# Refining a nanobody against Hcp

The target was Hcp from Acidobacteriota, the protein that forms the tube of the type VI secretion system.

Target sequence: MAKPSVTTVTIDGNKFNAFAVNVALSTVSEVAGMPMMGSLSCNIQVSVDMHDNTNMPFSTLKTLFDLANVVTREKIKDIKVEFWQDDSQQDALCTYAFKGWISHWNTGSGDGANHTLTMSLQPTLDTKNYVDLRMSN

Starting nanobody (VHH): EVQLVESGGGLVQAGGSLRLSCAASGSISSIYKIGWYRQAPGKQRVVVASIYSSGSTYYSNSVKGRFTISRDNAKNTVYLQMNSLKPEDTAVYYCWLRNYGGKQYWGQGTQVTVSS

Here is the predicted structure of the unmutated complex.
Amino acid sequence: MAKPSVTTVTIDGNKFNAFAVNVALSTVSEVAGMPMMGSLSCNIQVSVDMHDNTNMPFSTLKTLFDLANVVTREKIKDIKVEFWQDDSQQDALCTYAFKGWISHWNTGSGDGANHTLTMSLQPTLDTKNYVDLRMSN
Amino acid sequence: EVQLVESGGGLVQAGGSLRLSCAASGSISSIYKIGWYRQAPGKQRVVVASIYSSGSTYYSNSVKGRFTISRDNAKNTVYLQMNSLKPEDTAVYYCWLRNYGGKQYWGQGTQVTVSS
Repeated sequence: MAKPSVTTVTIDGNKFNAFAVNVALSTVSEVAGMPMMGSLSCNIQVSVDMHDNTNMPFSTLKTLFDLANVVTREKIKDIKVEFWQDDSQQDALCTYAFKGWISHWNTGSGDGANHTLTMSLQPTLDTKNYVDLRMSN
Repeated sequence: EVQLVESGGGLVQAGGSLRLSCAASGSISSIYKIGWYRQAPGKQRVVVASIYSSGSTYYSNSVKGRFTISRDNAKNTVYLQMNSLKPEDTAVYYCWLRNYGGKQYWGQGTQVTVSS
């Protein structure tokens, strides 16, 4: 049985490991059983432990923050999310690849120094205004 | 479902030592981080020490150099060696873990009381 592993995320060549990544695609129905044109949405949530310097070095964290803190075309980057077959991290179970940006950046602390970074990644639209997200292995 | 069972708490004089244990059982697929929080009366629960699946450790400044976290992967057990105990270390100590995927589990807690 394959053991769960980190999920590897690369944003503009900046590679880090998250303890959780969720990728969700949704559509809205216009009429009973018919999908609404152009209603495909994608929600990608990435969760990182800010104290885990092995999986998220500070230099990488700072670079990603700078990308999140920009409201220009520079924000759109090549993004790859790799879910691994097992904890050896040799073969991807699946890979999502897209152009997108960091659309949400949240750091939270609770009982003391419990700091988790949560970010959202938003894929850009293709020429037909559909979410342009590719999956491979 | 994961269960965490702490043991090793008790009453100890200042300057003394205790070793806490936390045994993890149940549907343990893959632990990302496991460690210890503590809660003193009337205060919020705060992190004490953590060990990541990589073997890397984290210690709060208040315990660094005095406490040591270690893990026995064969037994799914984590240990907290607490040396040079001070009265301000008095608290309920909770074992805590986070799996890959982000789900968290908490133990019931074990009381540590450090008398002068």

The site on Hcp combined strand residues Phe19, Ala20, Asp49 and Thr116 with loop regions around Pro4 to Val6, His51 to Asn55, and Asp111 to Asn114. Numbering runs sequentially along each chain and follows no antibody scheme.

All structures and binding effects here were computed, and only experiments could confirm them. Each step was compared with the working design, the best one found up to that point.

## 1. Binder positions 29 and 100

With Ser29 to Arg and Tyr100 to Ile together, predicted binding improved. In CDR1, Ser29 had grazed the target's Pro4, and the longer Arg brushed Met1 through Pro4. In CDR3, Ile100 lay against target Pro4, Ser5 and Val6 as Tyr had, a largely nonpolar patch suited to a hydrocarbon side chain.

Elsewhere, binder Tyr32 gained contact with target Val6, and binder Arg45 formed a backbone hydrogen bond with target Gly112. Neither replacement could be credited alone, and both entered the working design.

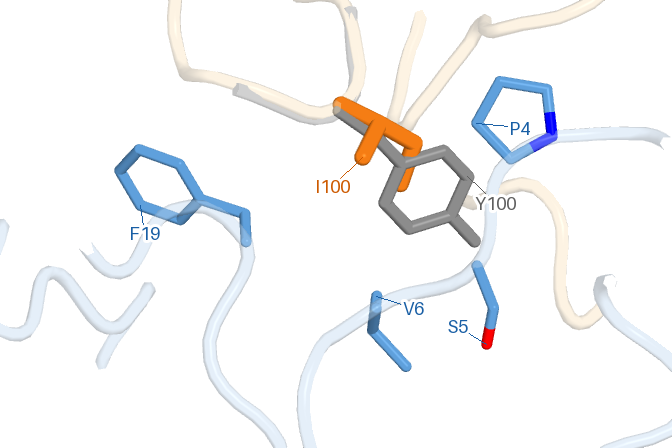
Tyr100 to Ile beside target Pro4, Ser5, Val6 and Phe19, with the old side chain gray, the new one orange and target residues blue. In every panel, a dashed line is a polar contact in that particular model; some don't hold up in repeat predictions, and the text doesn't count them.

## 2. Binder position 32

The Tyr32 to Pro variant was predicted to fall far short of the working design, and no reliable bound structure emerged. This CDR1 tyrosine had rested against target Val6, Phe19 and Asp49 while hydrogen bonding to Asp52. Proline offers neither that reach nor a hydroxyl, and it may also have distorted the loop. Tyr32 stayed.

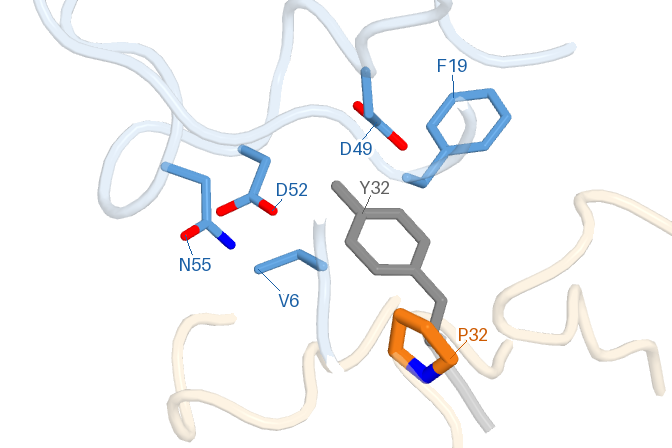
Tyr32 to Pro, laid onto the earlier pose, with target Val6, Phe19, Asp49, Asp52 and Asn55.

## 3. Binder position 58

For Tyr58 to Ile, the prediction was much weaker binding, with the nanobody's placement uncertain. Tyr58 in CDR2 had leaned on the target's His51. A flat ring can sit closely against histidine, and the shorter, branched Ile probably could not supply that surface. The replacement was dropped.

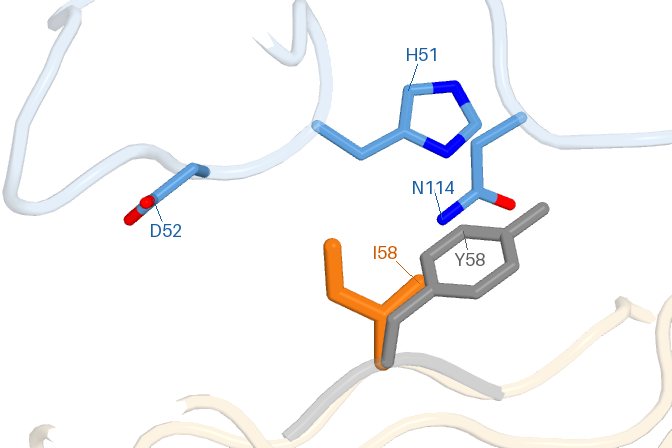
Tyr58 to Ile, laid onto the earlier pose, with target His51, Asp52 and Asn114.

## 4. Binder positions 52 and 100

Combining Tyr52 to Glu with Ile100 to Val sharply decreased predicted affinity and left no dependable model of the complex. Tyr52 in CDR2 had hydrogen bonded to target Asp49 and pressed against both Asp49 and Asp52, so Glu would bring a negative charge to an acidic surface. Val would offer the target's Pro4 to Val6 stretch less bulk than Ile. Either could have contributed, and neither was kept.

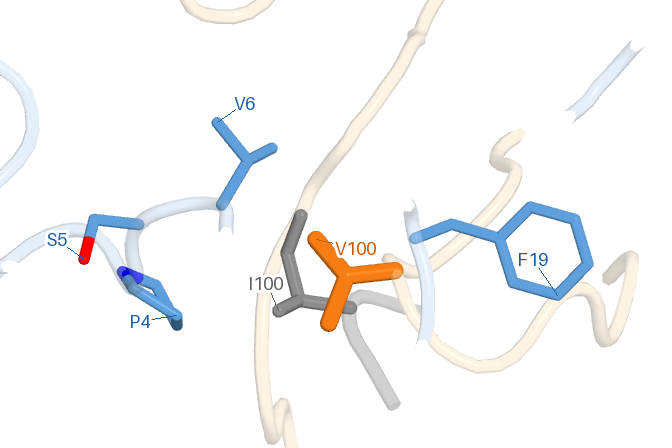
Ile100 to Val with target Pro4, Ser5, Val6 and Phe19.

## 5. Binder position 98

Modelled binding was severely impaired by Arg98 to Tyr, and the variant could not be placed with confidence. Arg98 in CDR3 had lain against target Phe19. Arginine can pair its flat, charged tip with an aromatic ring, and its charge may also have suited the site's aspartates. The stiffer, neutral Tyr apparently could not fill that role, so Arg98 remained.

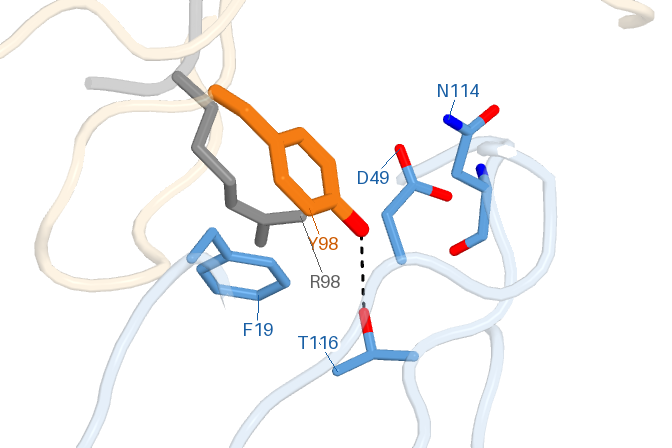
Arg98 to Tyr with target Phe19, Asp49, Asn114 and Thr116.

## 6. Binder position 100

With Ile100 to Gln, the binder greatly underperformed the working design in the prediction, yielding no trustworthy pose. Both Tyr and Ile had covered target Pro4, Ser5 and Val6 with substantial nonpolar surface. Glutamine's polar amide was probably a poor match for that patch. Ile100 was retained.

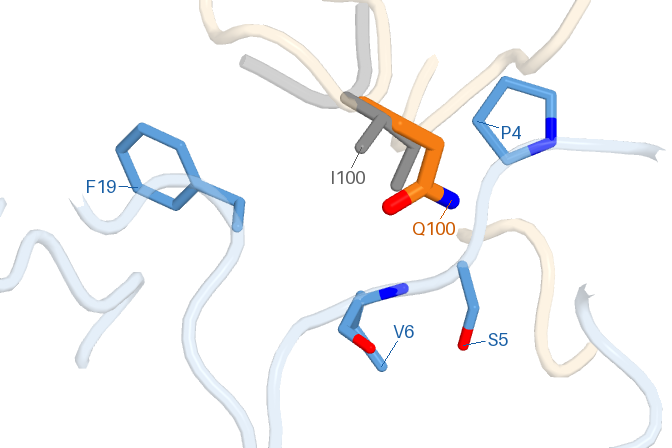
Ile100 to Gln, laid onto the earlier pose, with target Pro4, Ser5, Val6 and Phe19.

## 7. Binder positions 52 and 98

For Tyr52 to Glu paired with Arg98 to Leu, binding was predicted to weaken greatly, and the bound arrangement was unresolved. Glu again replaced the ring that had met target Asp49 and Asp52, while Leu replaced the arginine beside target Phe19. Together they made the binder more negative near an acidic site, a plausible cost, though their effects could not be separated. Both were discarded.

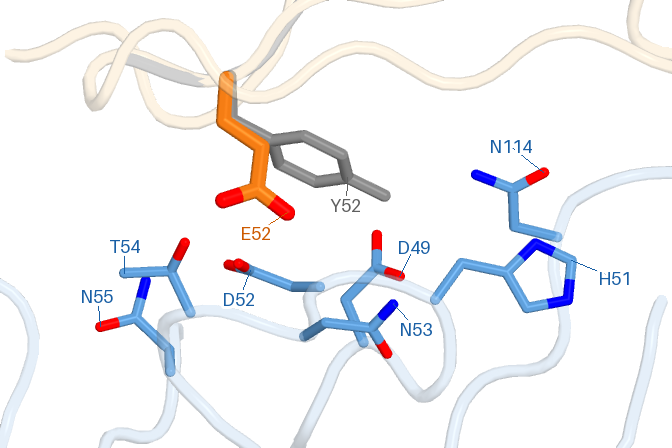
Tyr52 to Glu, laid onto the earlier pose, with target Asp49, His51, Asp52, Asn53, Thr54, Asn55 and Asn114.

## 8. Binder position 52

The Tyr52 to Leu variant's expected affinity fell steeply, again without a credible complex. Leu added no charge, so repulsion could not explain every loss involving this position. Both Leu and Glu lacked the ring that had fitted against target Asp49 and Asp52 and the hydroxyl that had bonded to Asp49. Those features likely mattered, and Tyr52 stayed.

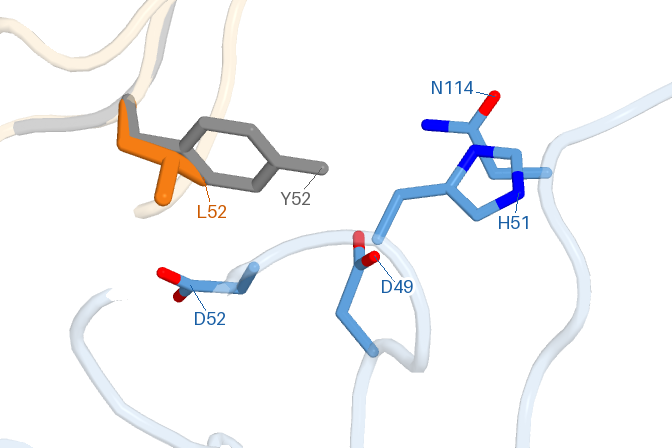
Tyr52 to Leu, laid onto the earlier pose, with target Asp49, His51, Asp52 and Asn114.

## 9. Binder position 33

Predicted binding improved with Lys33 to Arg. Lys33 in CDR1 had formed a salt bridge with target Asp49. Arg preserved it, settled against that aspartate and added a hydrogen bond to target Asn114. Its broad guanidinium group can engage neighboring partners at once, which probably explained the gain. Arg33 joined the working design.

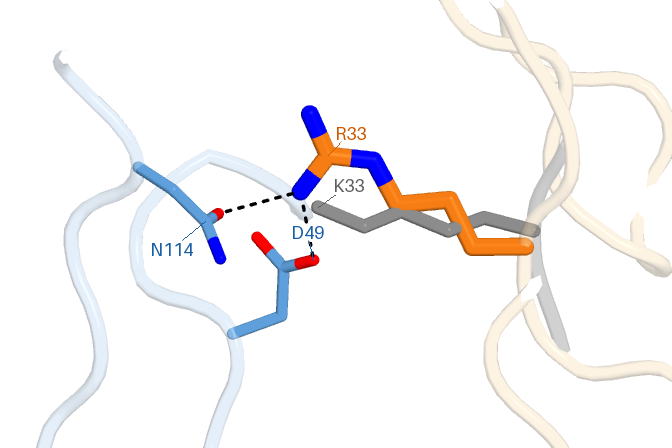
Lys33 to Arg with target Asp49 and Asn114.

## 10. Binder position 104

The Gln104 to Glu variant was predicted to perform about like the working design. Neither side chain at this CDR3 position made lasting contact with Hcp, so the added charge presumably lay too far away to matter. The replacement was not adopted.

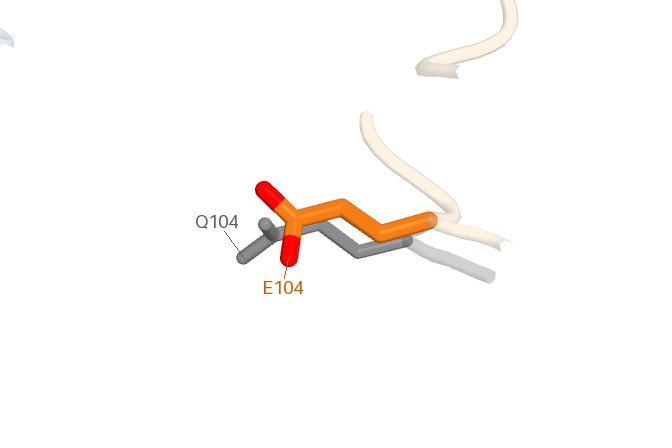
Gln104 to Glu, with no target residue close enough to be drawn.

## 11. Binder position 102

For Gly102 to Thr, the computed result was far weaker binding, with no convincing pose. Gly102 in CDR3 had only skimmed target Phe19 and Ala20, but its neighbor Gly101 made a backbone hydrogen bond with Phe19. A branched side chain may have crowded that approach or disfavored a loop shape accessible to glycine. Gly102 was kept.

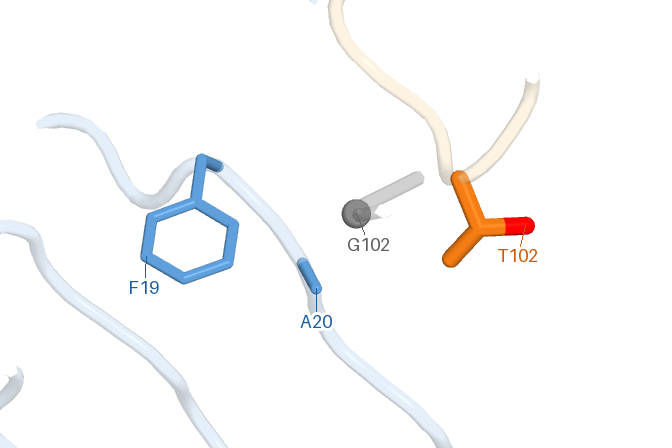
Gly102 to Thr with target Phe19 and Ala20.

## 12. Binder position 96

The Trp96 to Ala variant's predicted affinity increased. Trp96, at the base of CDR3, had only brushed target Asn114, and Ala made no persistent contact.

The surrounding interface shifted. Binder framework residues Tyr37 and Arg45 came to rest on target Ala113 and Gly112, respectively, while binder Val47 lost a backbone hydrogen bond to Gly112. Binder Arg33 kept its salt bridge but gave up its packing against Asp49, and traded its hydrogen bond to Asn114 for packing there. Removing the bulky ring may have let this target loop settle more comfortably. Ala96 was carried forward.

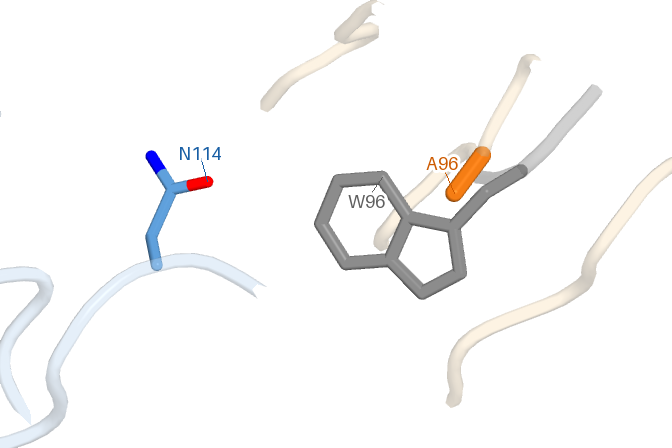
Trp96 to Ala with target Asn114.

## 13. Binder position 104

When Gln104 to Glu was tried on the updated working design, predicted binding was essentially preserved. Gln now lightly touched target Ala113, and Glu did the same. So marginal a contact apparently distinguished little between amide and acid. Gln104 stayed.

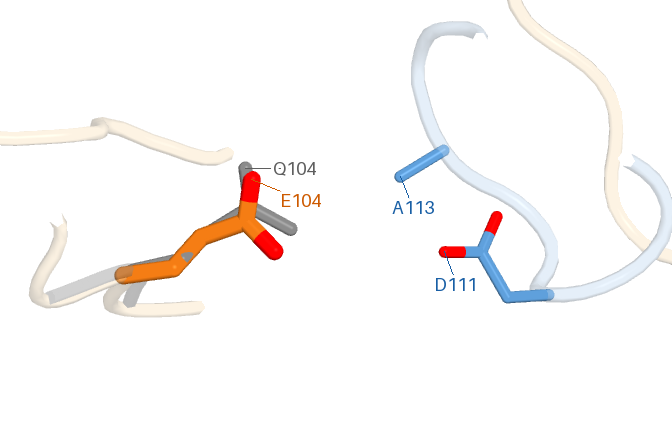
Gln104 to Glu with target Asp111 and Ala113.

## 14. Binder positions 31 and 103

With Ile31 to Leu and Lys103 to Ala, the modelled binder roughly matched the working design. Neither position, in CDR1 and CDR3 respectively, engaged the target consistently before or after. This suggested that the lysine's charge contributed little, although it was not tested alone. Neither replacement was taken up.

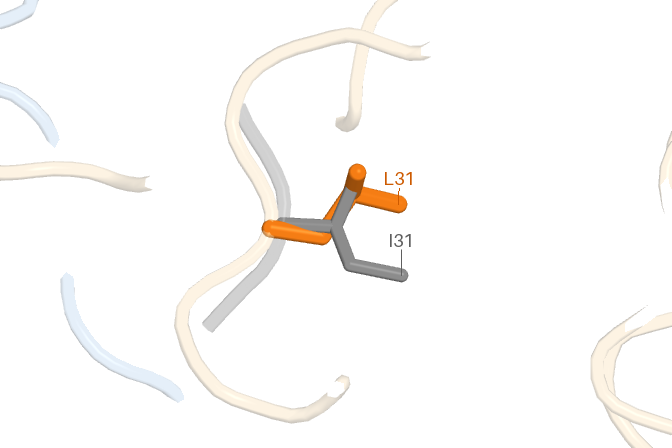
Ile31 to Leu, with no target residue close enough to be drawn.

## 15. Binder position 99

For Asn99 to Leu, expected binding was about unchanged. Asn99 in CDR3 had glanced off target Phe19, and Leu found no stable contact. Extra hydrophobic surface seemed to offer nothing without a partner to cover. Asn99 remained.

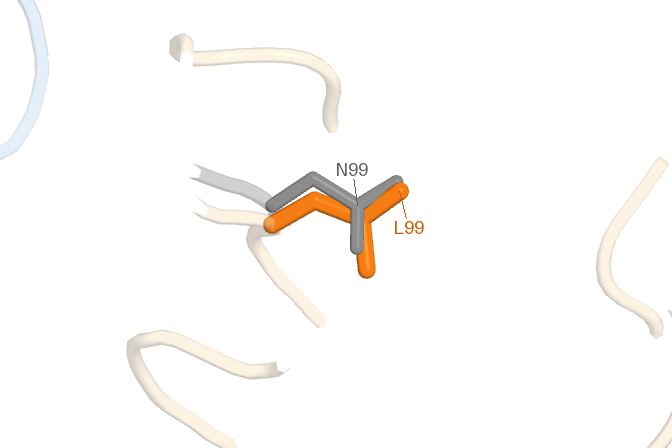
Asn99 to Leu, with no target residue close enough to be drawn.

## The final design and what Hcp favored

The best design came from step 12 and carried Ser29 to Arg, Lys33 to Arg, Trp96 to Ala and Tyr100 to Ile. It was predicted to bind far better than the starting nanobody, with a confidently modelled interface.

Final sequence: EVQLVESGGGLVQAGGSLRLSCAASGSIRSIYRIGWYRQAPGKQRVVVASIYSSGSTYYSNSVKGRFTISRDNAKNTVYLQMNSLKPEDTAVYYCALRNIGGKQYWGQGTQVTVSS

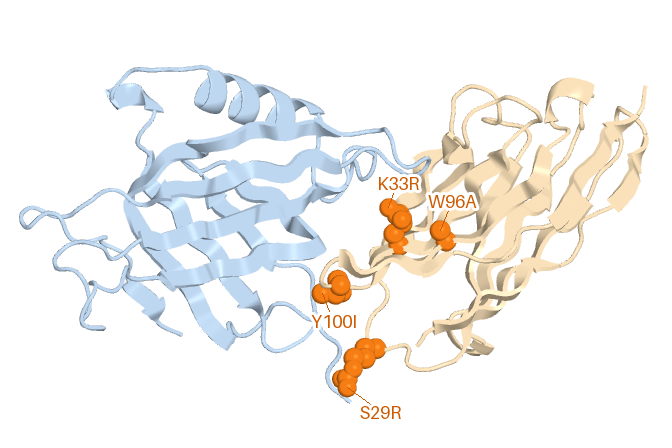
The whole final complex, with the target pale blue, the binder pale orange and side chains that differ from the start as orange spheres.

Around the target's Asp49, His51 and Asp52, the predictions favored tyrosines at binder positions 32, 52 and 58, providing rings for packing and, at 32 and 52, hydrogen bonds. They preferred Arg over Lys at 33, paired with Asp49.

Near target Phe19, they favored Arg98 and the glycine pair, with Gly101 bonding through its backbone and Gly102 left small. The target's Pro4 to Val6 stretch suited a sizable nonpolar side chain such as Ile100.

Beside the target's Asp111 to Asn114 loop, a small residue at binder position 96 was preferred. In the final model, binder framework residues Tyr37, Arg45 and Trp106 met this loop, while binder Tyr37, Ser50 and Tyr52 hydrogen bonded to Asn114.

The predictions argued against giving up the rings at 32, 52 or 58, replacing Arg98, putting a polar amide at 100, or adding bulk at 96 or 102. The replacements tried at 31, 99, 103 and 104 made little predicted difference.